The target is the heavy-metal-associated domain-containing protein from Streptomycetaceae; the sequence may be one domain of it.

Target: MSCCSTDGNCSTATATPTGDDGTTSVYTVSGMTCGHCKATLTREIGALDGVLAVDVDLDSGRVAVTTAGEADDALIAKTVDEAGYELTGRTA

Starting antibody Fv, VH then VL, each numbered sequentially: VH: EVQLVESGGVLVKPGGSLKLSCAASGFTFSEYPMSWVRQTPEKRLEWVATISQSGKNIYYTDDVKGRFTVSRDNARNNLFLQMSHLRSEDTGIYYCSRSLTFLTFEFWGRGTTLTVSS VL: DIQMTQSPTSLSVSVGETVTITCRISENVNNRVAWYQQKEGKSPQLLVYAADLLADGVPSRFSGSGSGTQYSLKINSLQSEDFGNYYCQHDYGGTATFGGGTKVEIK

Co-folded model of the target and the binder:
Amino acid sequence: MSCCSTDGNCSTATATPTGDDGTTSVYTVSGMTCGHCKATLTREIGALDGVLAVDVDLDSGRVAVTTAGEADDALIAKTVDEAGYELTGRTA
Amino acid sequence: EVQLVESGGVLVKPGGSLKLSCAASGFTFSEYPMSWVRQTPEKRLEWVATISQSGKNIYYTDDVKGRFTVSRDNARNNLFLQMSHLRSEDTGIYYCSRSLTFLTFEFWGRGTTLTVSS
Amino acid sequence: DIQMTQSPTSLSVSVGETVTITCRISENVNNRVAWYQQKEGKSPQLLVYAADLLADGVPSRFSGSGSGTQYSLKINSLQSEDFGNYYCQHDYGGTATFGGGTKVEIK
């Protein structure tokens, strides 16, 4: 029964975390209106040590950051500010 | 100017061990996550492992866990993959990659070929 | 396991035509999709990440789109240097998984 009759059981759908090797924090960021904003934030936040994923949602103005452990809100805010945007809050 | 040069791929018998190396240049090595991605003879791409900038966060694809160990030497700009209990399914071209984000592979080396066969 | 189906497996096109390659994924992967090009005898190169962002140096004739469970790579006005293999990839769930590839041949 190594075949994938259900999700993932033949290939070790094992401990594939849904971000669970990390913690996802959701920030609101003002000034994001275009794909350039998305590219800049994805690269710059994604380059921080311990960041596992960055998901920028231009429609809602939210940035979800998955980190290996507790997020460094101050460092993320600084990175957003240096990119030319403003972190205005954290919704999760 | 980013250069990634893999080495160490050879013919190995099943059950054997091997260490691959990747020499990095043209960028500040310690600032980027680094990855190993392999390509099978059937041309499928398979992610193998990723190691964070400091080396503190390490992730493997499931079928290599317990057999492969990724490590990095930030002082010498080297990435390594220590492999043991090799199987024929491990045959392929092994690429060293500098990640754009943790599991997005921006720059790729030329690859080194591992063959696991009797 | 999250399943990926990349289509078509291959296609033959003339220079100047528009090509669309599709990647269908069994679960919503929240736009965590990348596309790679591999020319014959060469290493892969990143084309698109985060579903629709072009990597540095990638010509604007390439574009990515999609959401949820379906993503596409489009090549407008295909050039002779665009032949090769194309792969989609997601990184949802803490692992990276590639599609089976699409061979694009120039007529």
């Amino acid at each position: 029964m190594s075949c994938c009759s259900t999700d993932g059981n033949c290939s070790t759908a094992t401990a594939t975390p849904t971000g669970d090797d990390g913690t996802t924090s959701v920030y609101t960021v003002s000034g994001m209106t275009c794909g350039h904003c998305k590219a800049t934030l994805t690269r710059e936040i994604g380059a921080l040590d311990g960041v596992l994923a960055v998901d920028v949602d231009l429609d809602s103005g939210r940035v979800a950051v998955t980190t290996a452990g507790e997020a460094d809100d101050a460092l993320i805010a600084k990175t957003v500010d240096e990119a030319g945007y403003e972190l205005t809050g954290r919704t999760a | 100017e980013v250069q990634l040069v893999e080495s160490g791929g050879v013919l190995v018998k099943p059950g054997g061990s091997l260490k691959l190396s990747c020499a990095a240049s043209g960028f500040t090595f310690s600032e980027y996550p680094m990855s190993w991605v392999r390509q099978t003879p059937e041309k499928r791409l398979e992610w193998v492992a990723t190691i964070s900038q400091s080396g503190k966060n390490i992730y493997y694809t499931d079928d290599v866990k317990g057999r492969f160990t990724v490590s990095r030497d930030n002082a010498r700009n080297n990435l390594f993959l220590q492999m043991s209990h090799l199987r024929s399914e491990d045959t392929g071209i092994y690429y060293c990659s500098r990640s754009l984000t943790f599991l997005t592979f921006e720059f790729w080396g030329r690859g080194t070929t591992l063959t696991v066969s009797s | 396991d999250i399943q990926m189906t990349q289509s078509p497996t291959s296609l033959s096109v003339s220079v100047g035509e528009t090509v669309t390659i599709t990647c269908r994924i069994s679960e919503n992967v929240n736009n965590r999709v990348a596309w790679y090009q591999q020319k014959e005898g060469k290493s892969p190169q990143l084309l698109v990440y985060a579903a629709d962002l072009l990597a540095d140096g990638v010509p604007s004739r390439f574009s990515g789109s999609g959401s949820g469970t379906q993503y596409s790579l489009k090549i407008n006005s295909l050039q002779s240097e665009d032949f090769g293999n194309y792969y989609c990839q997601h990184d949802y769930g803490g692992t990276a998984t590639f599609g089976g590839g699409t061979k694009v041949e120039i007529k």

Every structure and every effect on binding described here was computed by a structure prediction model that scored the interface; none was measured.

The first mutant scored was VH L100->W. Predicted verdict: a loss. L100 sits in CDR-H3, where its aliphatic side chain lay against target R43, a helix residue. W100 still covered R43, reached target T42 as well, and formed a side-chain H-bond to the backbone of R43. The binder shifted, however, and VL A50 lost its backbone H-bond to target K38. The larger aromatic ring probably fitted here only by disturbing contacts elsewhere. The starting design remained the running best.

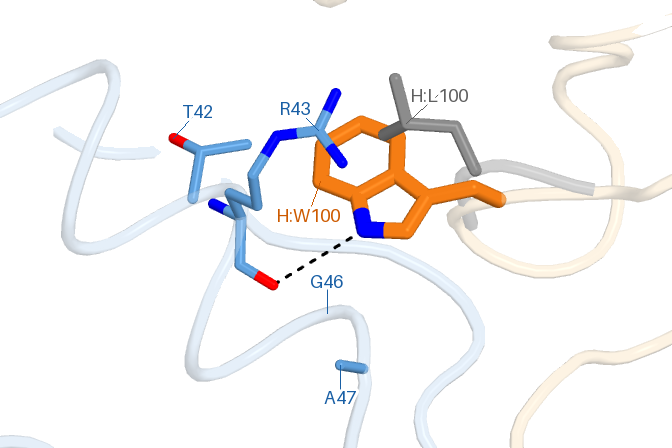
VH L100->W with target T42, R43, G46 and A47, the old binder laid onto the new pose; the old side chain is gray, the new one orange and the target blue. Dashes in these pictures mark polar contacts in a single prediction; the text follows the consensus of the predictions, so the two can differ.

Due to VL D91->H, the interaction was predicted to be severely undermined. D91, in CDR-L3, had no lasting contact with the target. H91 made only slight contact with target L52 and A53, and the pose moved, with VL R32 gaining an H-bond to target T66. Nothing in these contacts accounts for so large a loss. The mutation was dropped.

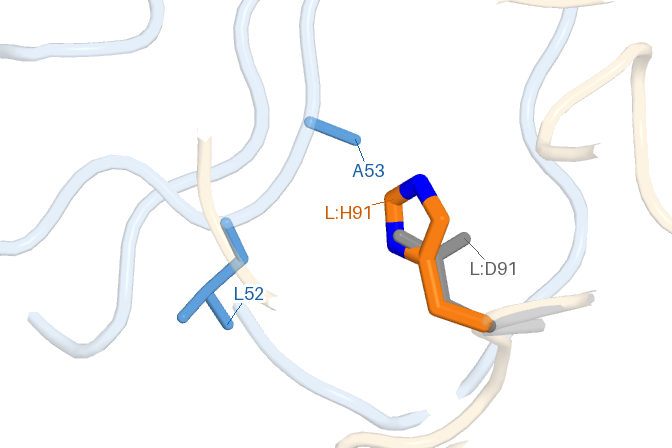
VL D91->H with target L52 and A53, the old binder laid onto the new pose.

With the VL A55->E mutation in place, the target was predicted to associate more readily with the binder than it did with the running best. A55, in CDR-L2, had made no steady contact. E55 formed a salt bridge with target R43, while neighboring VL D56 lost the one it had held with the same arginine. A negative charge suits R43, but since one salt bridge replaced another, the contacts explain the gain only in part. The A55->E mutant became the running best.

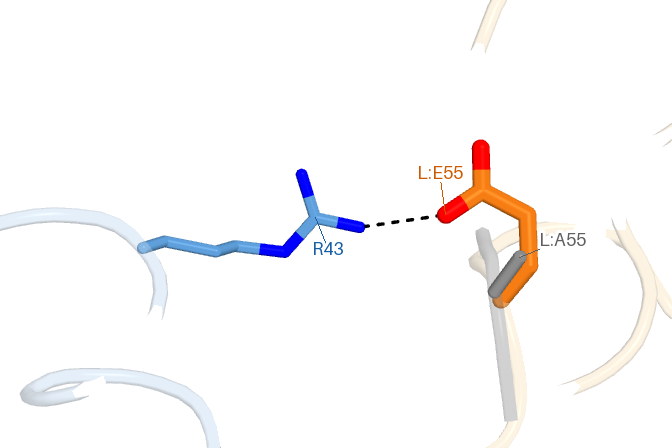
VL A55->E with target R43, the old binder laid onto the new pose.

VH S54->D was scored next. Predicted verdict: a loss. S54, in CDR-H2, held target D49 twice, through a backbone H-bond and a side-chain H-bond. D54 kept the backbone bond and rested against D49, but the side-chain bond was gone and two negative charges now sat close together. Repulsion between them is the likely reason for the drop. Serine stayed in the running best.

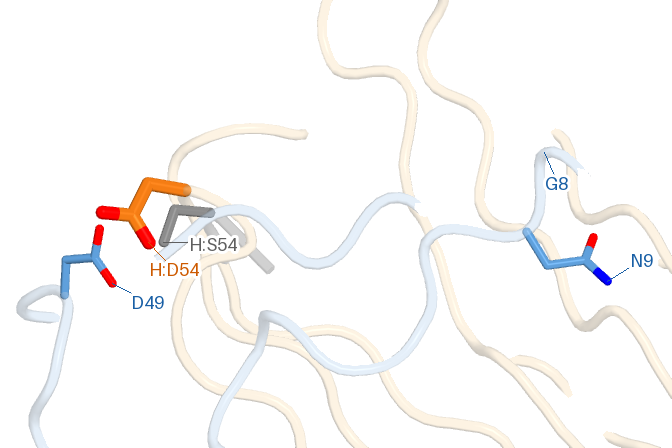
VH S54->D with target G8, N9 and D49.

Due to VH L100->A, the interaction was predicted to be severely undermined. This was the CDR-H3 position already tried as tryptophan. Leucine had covered target R43; with alanine, the model no longer settled on a reliable placement, so no new contacts can be read. Alanine offers much less nonpolar surface, which may be why it fared worse than the oversized tryptophan had. L100 was kept.

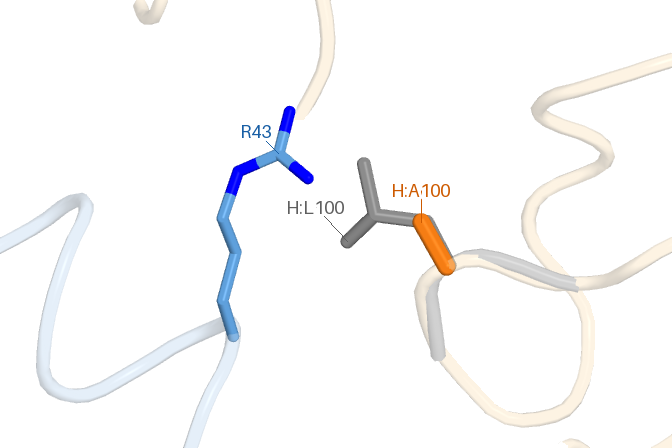
VH L100->A with target R43, the variant laid onto the earlier design's pose.

Carrying VH Y59->R and VH L100->P together, the mutant was predicted to associate far less readily with the target than the running best did. Y59, in CDR-H2, had rested on target L52, a strand residue, and L100 on target R43. Neither replacement could be placed with confidence. Arginine puts a charge where an aromatic ring had met a leucine, and proline is a poor stand-in for a flexible leucine, but the pair cannot be separated and either mutation might have done most of the damage. Both were discarded.

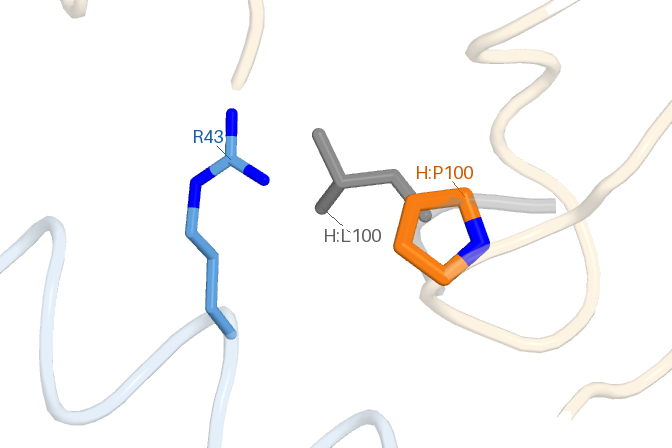
The VH L100->P position of the double mutant with target R43, the variant laid onto the earlier design's pose.

VH F102->E was scored next. Predicted verdict: a heavy loss. F102, in CDR-H3, had set its aromatic ring against target L52. With glutamate there, no dependable pose emerged. A charged side chain is a poor partner for a leucine, which probably explains the result. Phenylalanine remained.

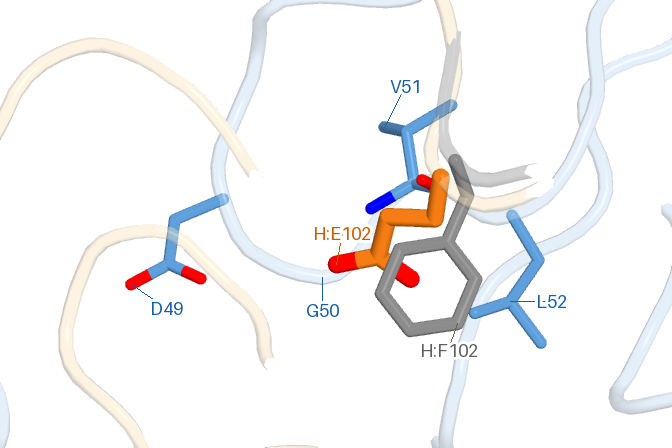
VH F102->E with target D49, G50, V51 and L52, the variant laid onto the earlier design's pose.

Due to VH F102->W combined with VL G93->K, the interaction was predicted to be severely undermined. W102 still covered target L52. In CDR-L3, G93 had only brushed target D21, and K93 did little more, skimming G19, D20 and D21 in the same loop. The pose shifted, and VL R32 even gained a salt bridge with D21. The listed contacts do not show why the pair did so badly, nor which mutation was responsible. The running best did not change.

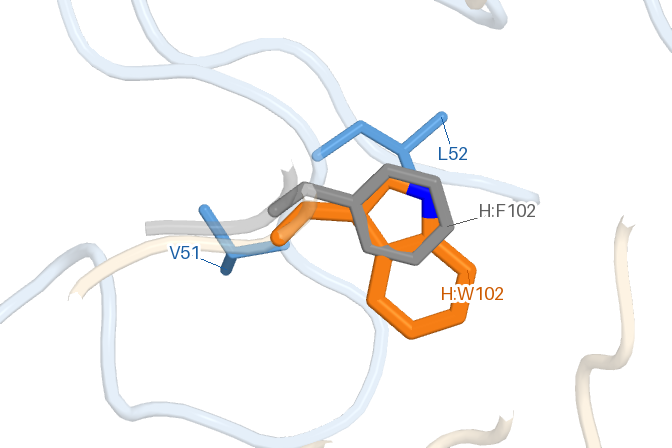
The VH F102->W position of the double mutant with target V51 and L52.

Carrying VH L100->I and VL G93->A, the mutant was predicted to associate about as readily with the target as the running best did. I100 covered target R43 just as leucine had, and A93 settled against target D21, which glycine had only grazed. In the shifted pose, VL R32 also rested on target A53 and formed a salt bridge with target D55. Isoleucine is close to leucine in size and polarity, so it plausibly preserved the contact at R43, though a small effect of one mutation could be hiding an opposite effect of the other. With no clear gain, neither was carried forward.

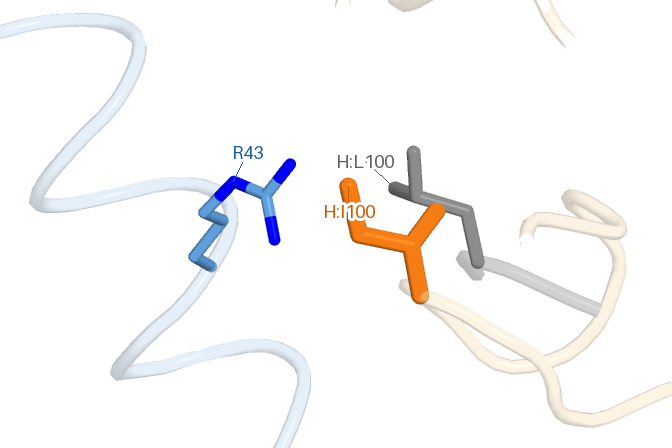
The VH L100->I position of the double mutant with target R43.

VH S52->R and VH L100->F were scored together. Predicted verdict: a heavy loss. S52, in CDR-H2, had given target D49 an H-bond, and L100 had covered target R43. The model found no trustworthy position for either new side chain. Opposite charge alone might have favored arginine near D49, but arginine is far bulkier than serine, and phenylalanine also changes the shape at position 100. The blame cannot be divided between them. Both were dropped.

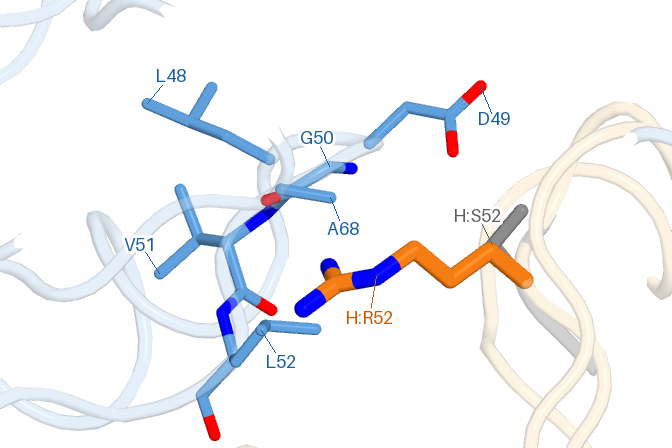
The VH S52->R position of the double mutant with target L48, D49, G50, V51, L52 and A68, the variant laid onto the earlier design's pose.

Due to VH Y59->N, the interaction was predicted to be severely undermined. Y59 had rested on target L52; N59 kept no lasting contact with the target at all, and VH S54 lost its backbone H-bond to target D49. Asparagine is smaller, polar and lacks a ring, so it probably could not replace tyrosine against the leucine. Tyrosine stayed.

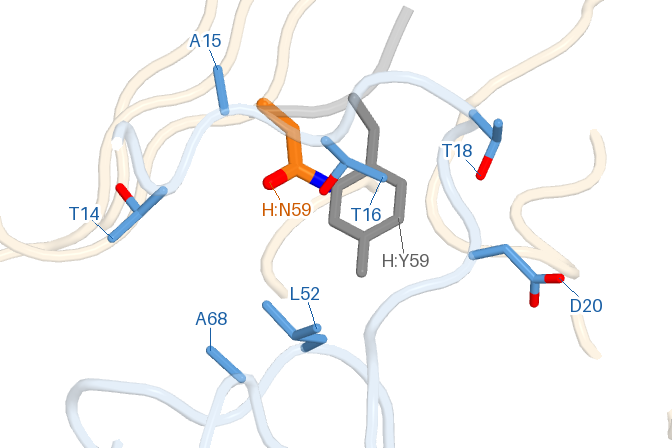
VH Y59->N with target T14, A15, T16, T18, D20, L52 and A68.

With VH F102->N, the target was predicted to associate far less readily with the binder than it did with the running best. The contact between F102 and target L52 had no readable replacement, because the asparagine mutant gave no reliable pose. As with glutamate at this position, a polar side chain probably suited the nonpolar leucine badly. The running best kept F102.

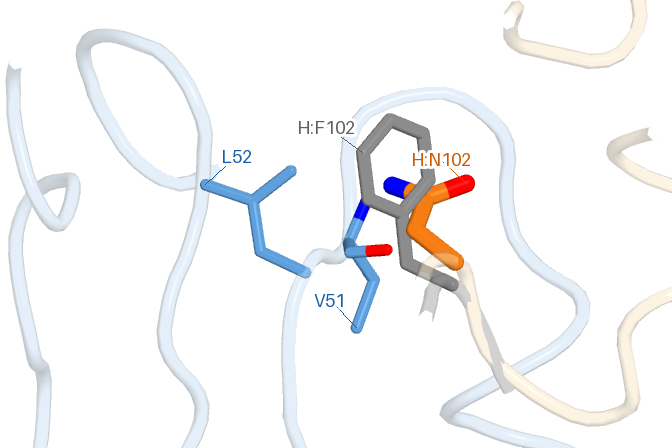
VH F102->N with target V51 and L52, the variant laid onto the earlier design's pose.

VH F102->W was then scored on its own. Predicted verdict: a loss, though a smaller one than when it was paired with VL G93->K. W102 held on to target L52, and VL R32 came to rest on target A53, but VH Y59 lost its own contact with L52. The larger ring may have crowded its neighbor. Tryptophan was therefore unfavorable by itself, and the deeper loss of the pair suggests that lysine at VL 93 did not help. Phenylalanine was retained.

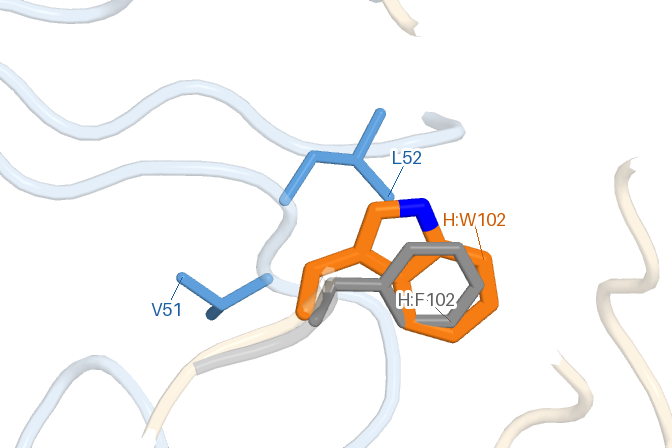
VH F102->W with target V51 and L52, the old binder laid onto the new pose.

Due to VH Q53->R together with VH N57->T, the interaction was predicted to be reinforced. Both sit in CDR-H2. Q53 had made a side-chain H-bond to the backbone of target A47 and rested on target D49. R53 kept both contacts, lay against A47 as well, and added a backbone H-bond to D49. T57, like N57, touched the target only lightly. Nearby, VH P33 gained contact with A47, S52 with D49, and T101 with target T42. Arginine's positive charge may suit D49, but the two mutations were never tested apart. Both entered the running best.

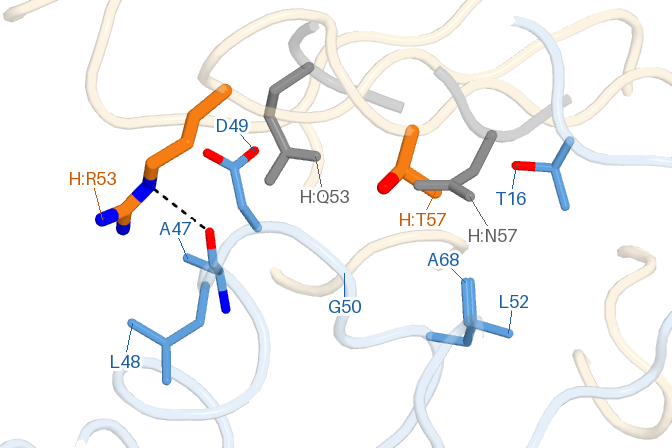
VH Q53->R and N57->T with target T16, A47, L48, D49, G50, L52 and A68.

Carrying VH S52->R and VH Y59->L, the mutant was predicted to associate far less readily with the target than the running best did. S52 had bonded to and rested on target D49, while Y59 had covered target L52. Neither R52 nor L59 could be located with confidence. Leucine is nonpolar but lacks tyrosine's ring and hydroxyl, and arginine is again much larger than serine; how much each contributed is unknown. Neither was kept.

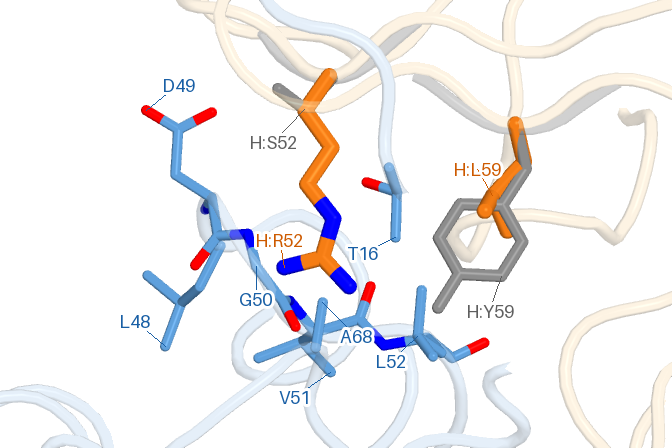
VH S52->R and Y59->L with target T16, L48, D49, G50, V51, L52 and A68, the variant laid onto the earlier design's pose.

VL N31->D and VL Y92->P were scored together. Predicted verdict: a gain. N31, in CDR-L1, had only skimmed target D55, and D31 lost even that; position 92, in CDR-L3, had no steady contact before or after. The changes appeared elsewhere in a shifted pose: VH R53 came to rest on target L48, VH Y59 on target G19 and VL R32 on D55, while the contacts of S52 with D49 and of R53 with A47 loosened. The benefit seems indirect, and the contacts do not show how it arose or which mutation produced it. Both were carried forward.

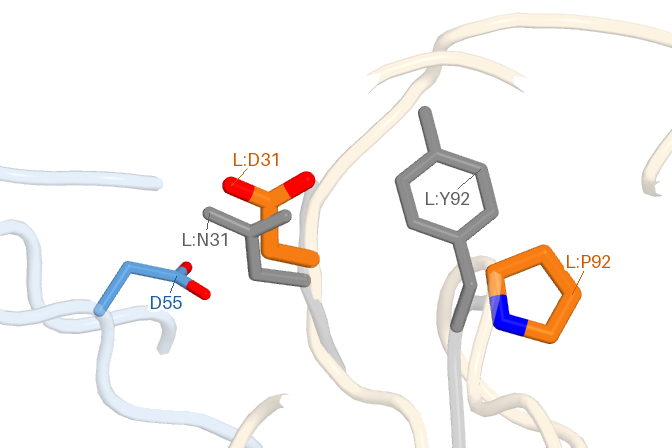
VL N31->D and Y92->P with target D55.

Due to VL L53->V, the interaction was predicted to be essentially undisturbed. L53, in CDR-L2, rested on target K38 and A39 in the helix, and V53 did the same. VH Y59 lost its contact with target G19 as the pose moved, with no clear cost. Valine is a slightly smaller aliphatic side chain, which probably explains why the contact survived. Leucine stayed, for want of a gain.

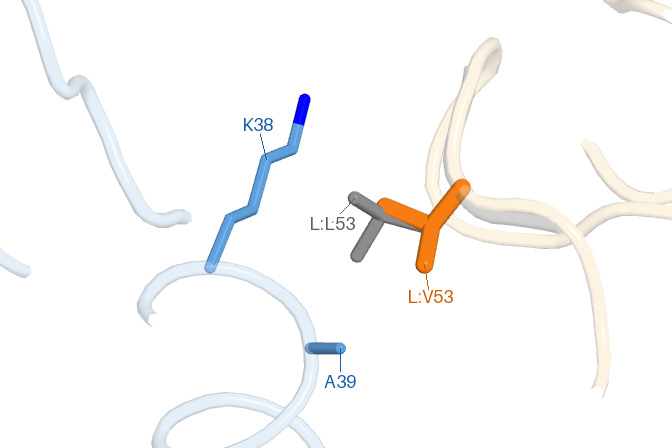
VL L53->V with target K38 and A39, the old binder laid onto the new pose.

The overall best was therefore the N31->D, Y92->P mutant, which also carries VL A55->E, VH Q53->R and VH N57->T. It was predicted to bind far better than the starting design.

Final design, VH then VL: VH: EVQLVESGGVLVKPGGSLKLSCAASGFTFSEYPMSWVRQTPEKRLEWVATISRSGKTIYYTDDVKGRFTVSRDNARNNLFLQMSHLRSEDTGIYYCSRSLTFLTFEFWGRGTTLTVSS VL: DIQMTQSPTSLSVSVGETVTITCRISENVNDRVAWYQQKEGKSPQLLVYAADLLEDGVPSRFSGSGSGTQYSLKINSLQSEDFGNYYCQHDPGGTATFGGGTKVEIK

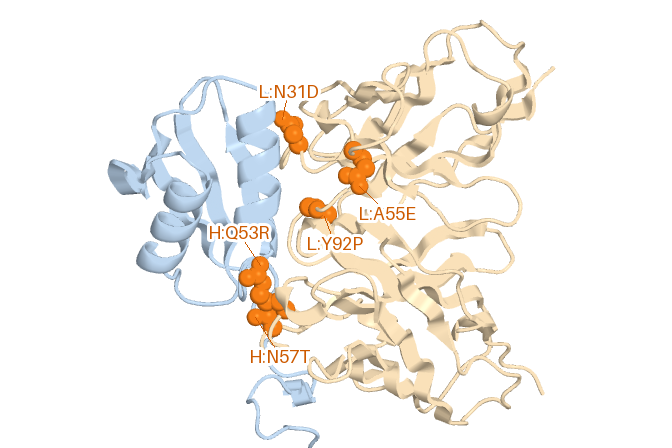
The whole final complex, with the target pale blue, the binder pale orange, and the side chains that differ from the start shown as orange spheres.

For the next binder to this target, the predictions favor building around two nonpolar contacts and a set of matched charges. Target L52 wants aromatic rings from VH 59 and 102. At 102, phenylalanine outperformed tryptophan, and the polar glutamate and asparagine were much worse. At 59, asparagine alone was very costly, while arginine and leucine failed only in company with other mutations, so tyrosine is the safest choice.

Target R43 wants a mid-sized aliphatic side chain from VH 100. Leucine served well and isoleucine looked equivalent alongside a second mutation; alanine was much too small and tryptophan too large. Proline and phenylalanine appeared only in failing pairs, so the case against them is weaker. R43 also accepts negative charge, supplied in the final design by VH E106 and VL E55. On the same helix, K38 is held by VL D52 and by the backbone of VL A50, while VL 53 needs only a modest aliphatic side chain.

Target D49 favors small H-bonding side chains at VH 52 and 54. Aspartate at 54 should be avoided, and arginine at 52 is suspect, having failed in both pairs that included it. Arginine at VH 53 looks favorable, with its credit shared with threonine at 57. In the light chain, VL R32 pairs with target D55 in the final design, but was never itself varied. VL D91 is best left alone even though it makes no steady contact, and lysine at VL 93 has little to recommend it. The gain from VL D31 and P92 is worth keeping as a pair until each has been tested alone.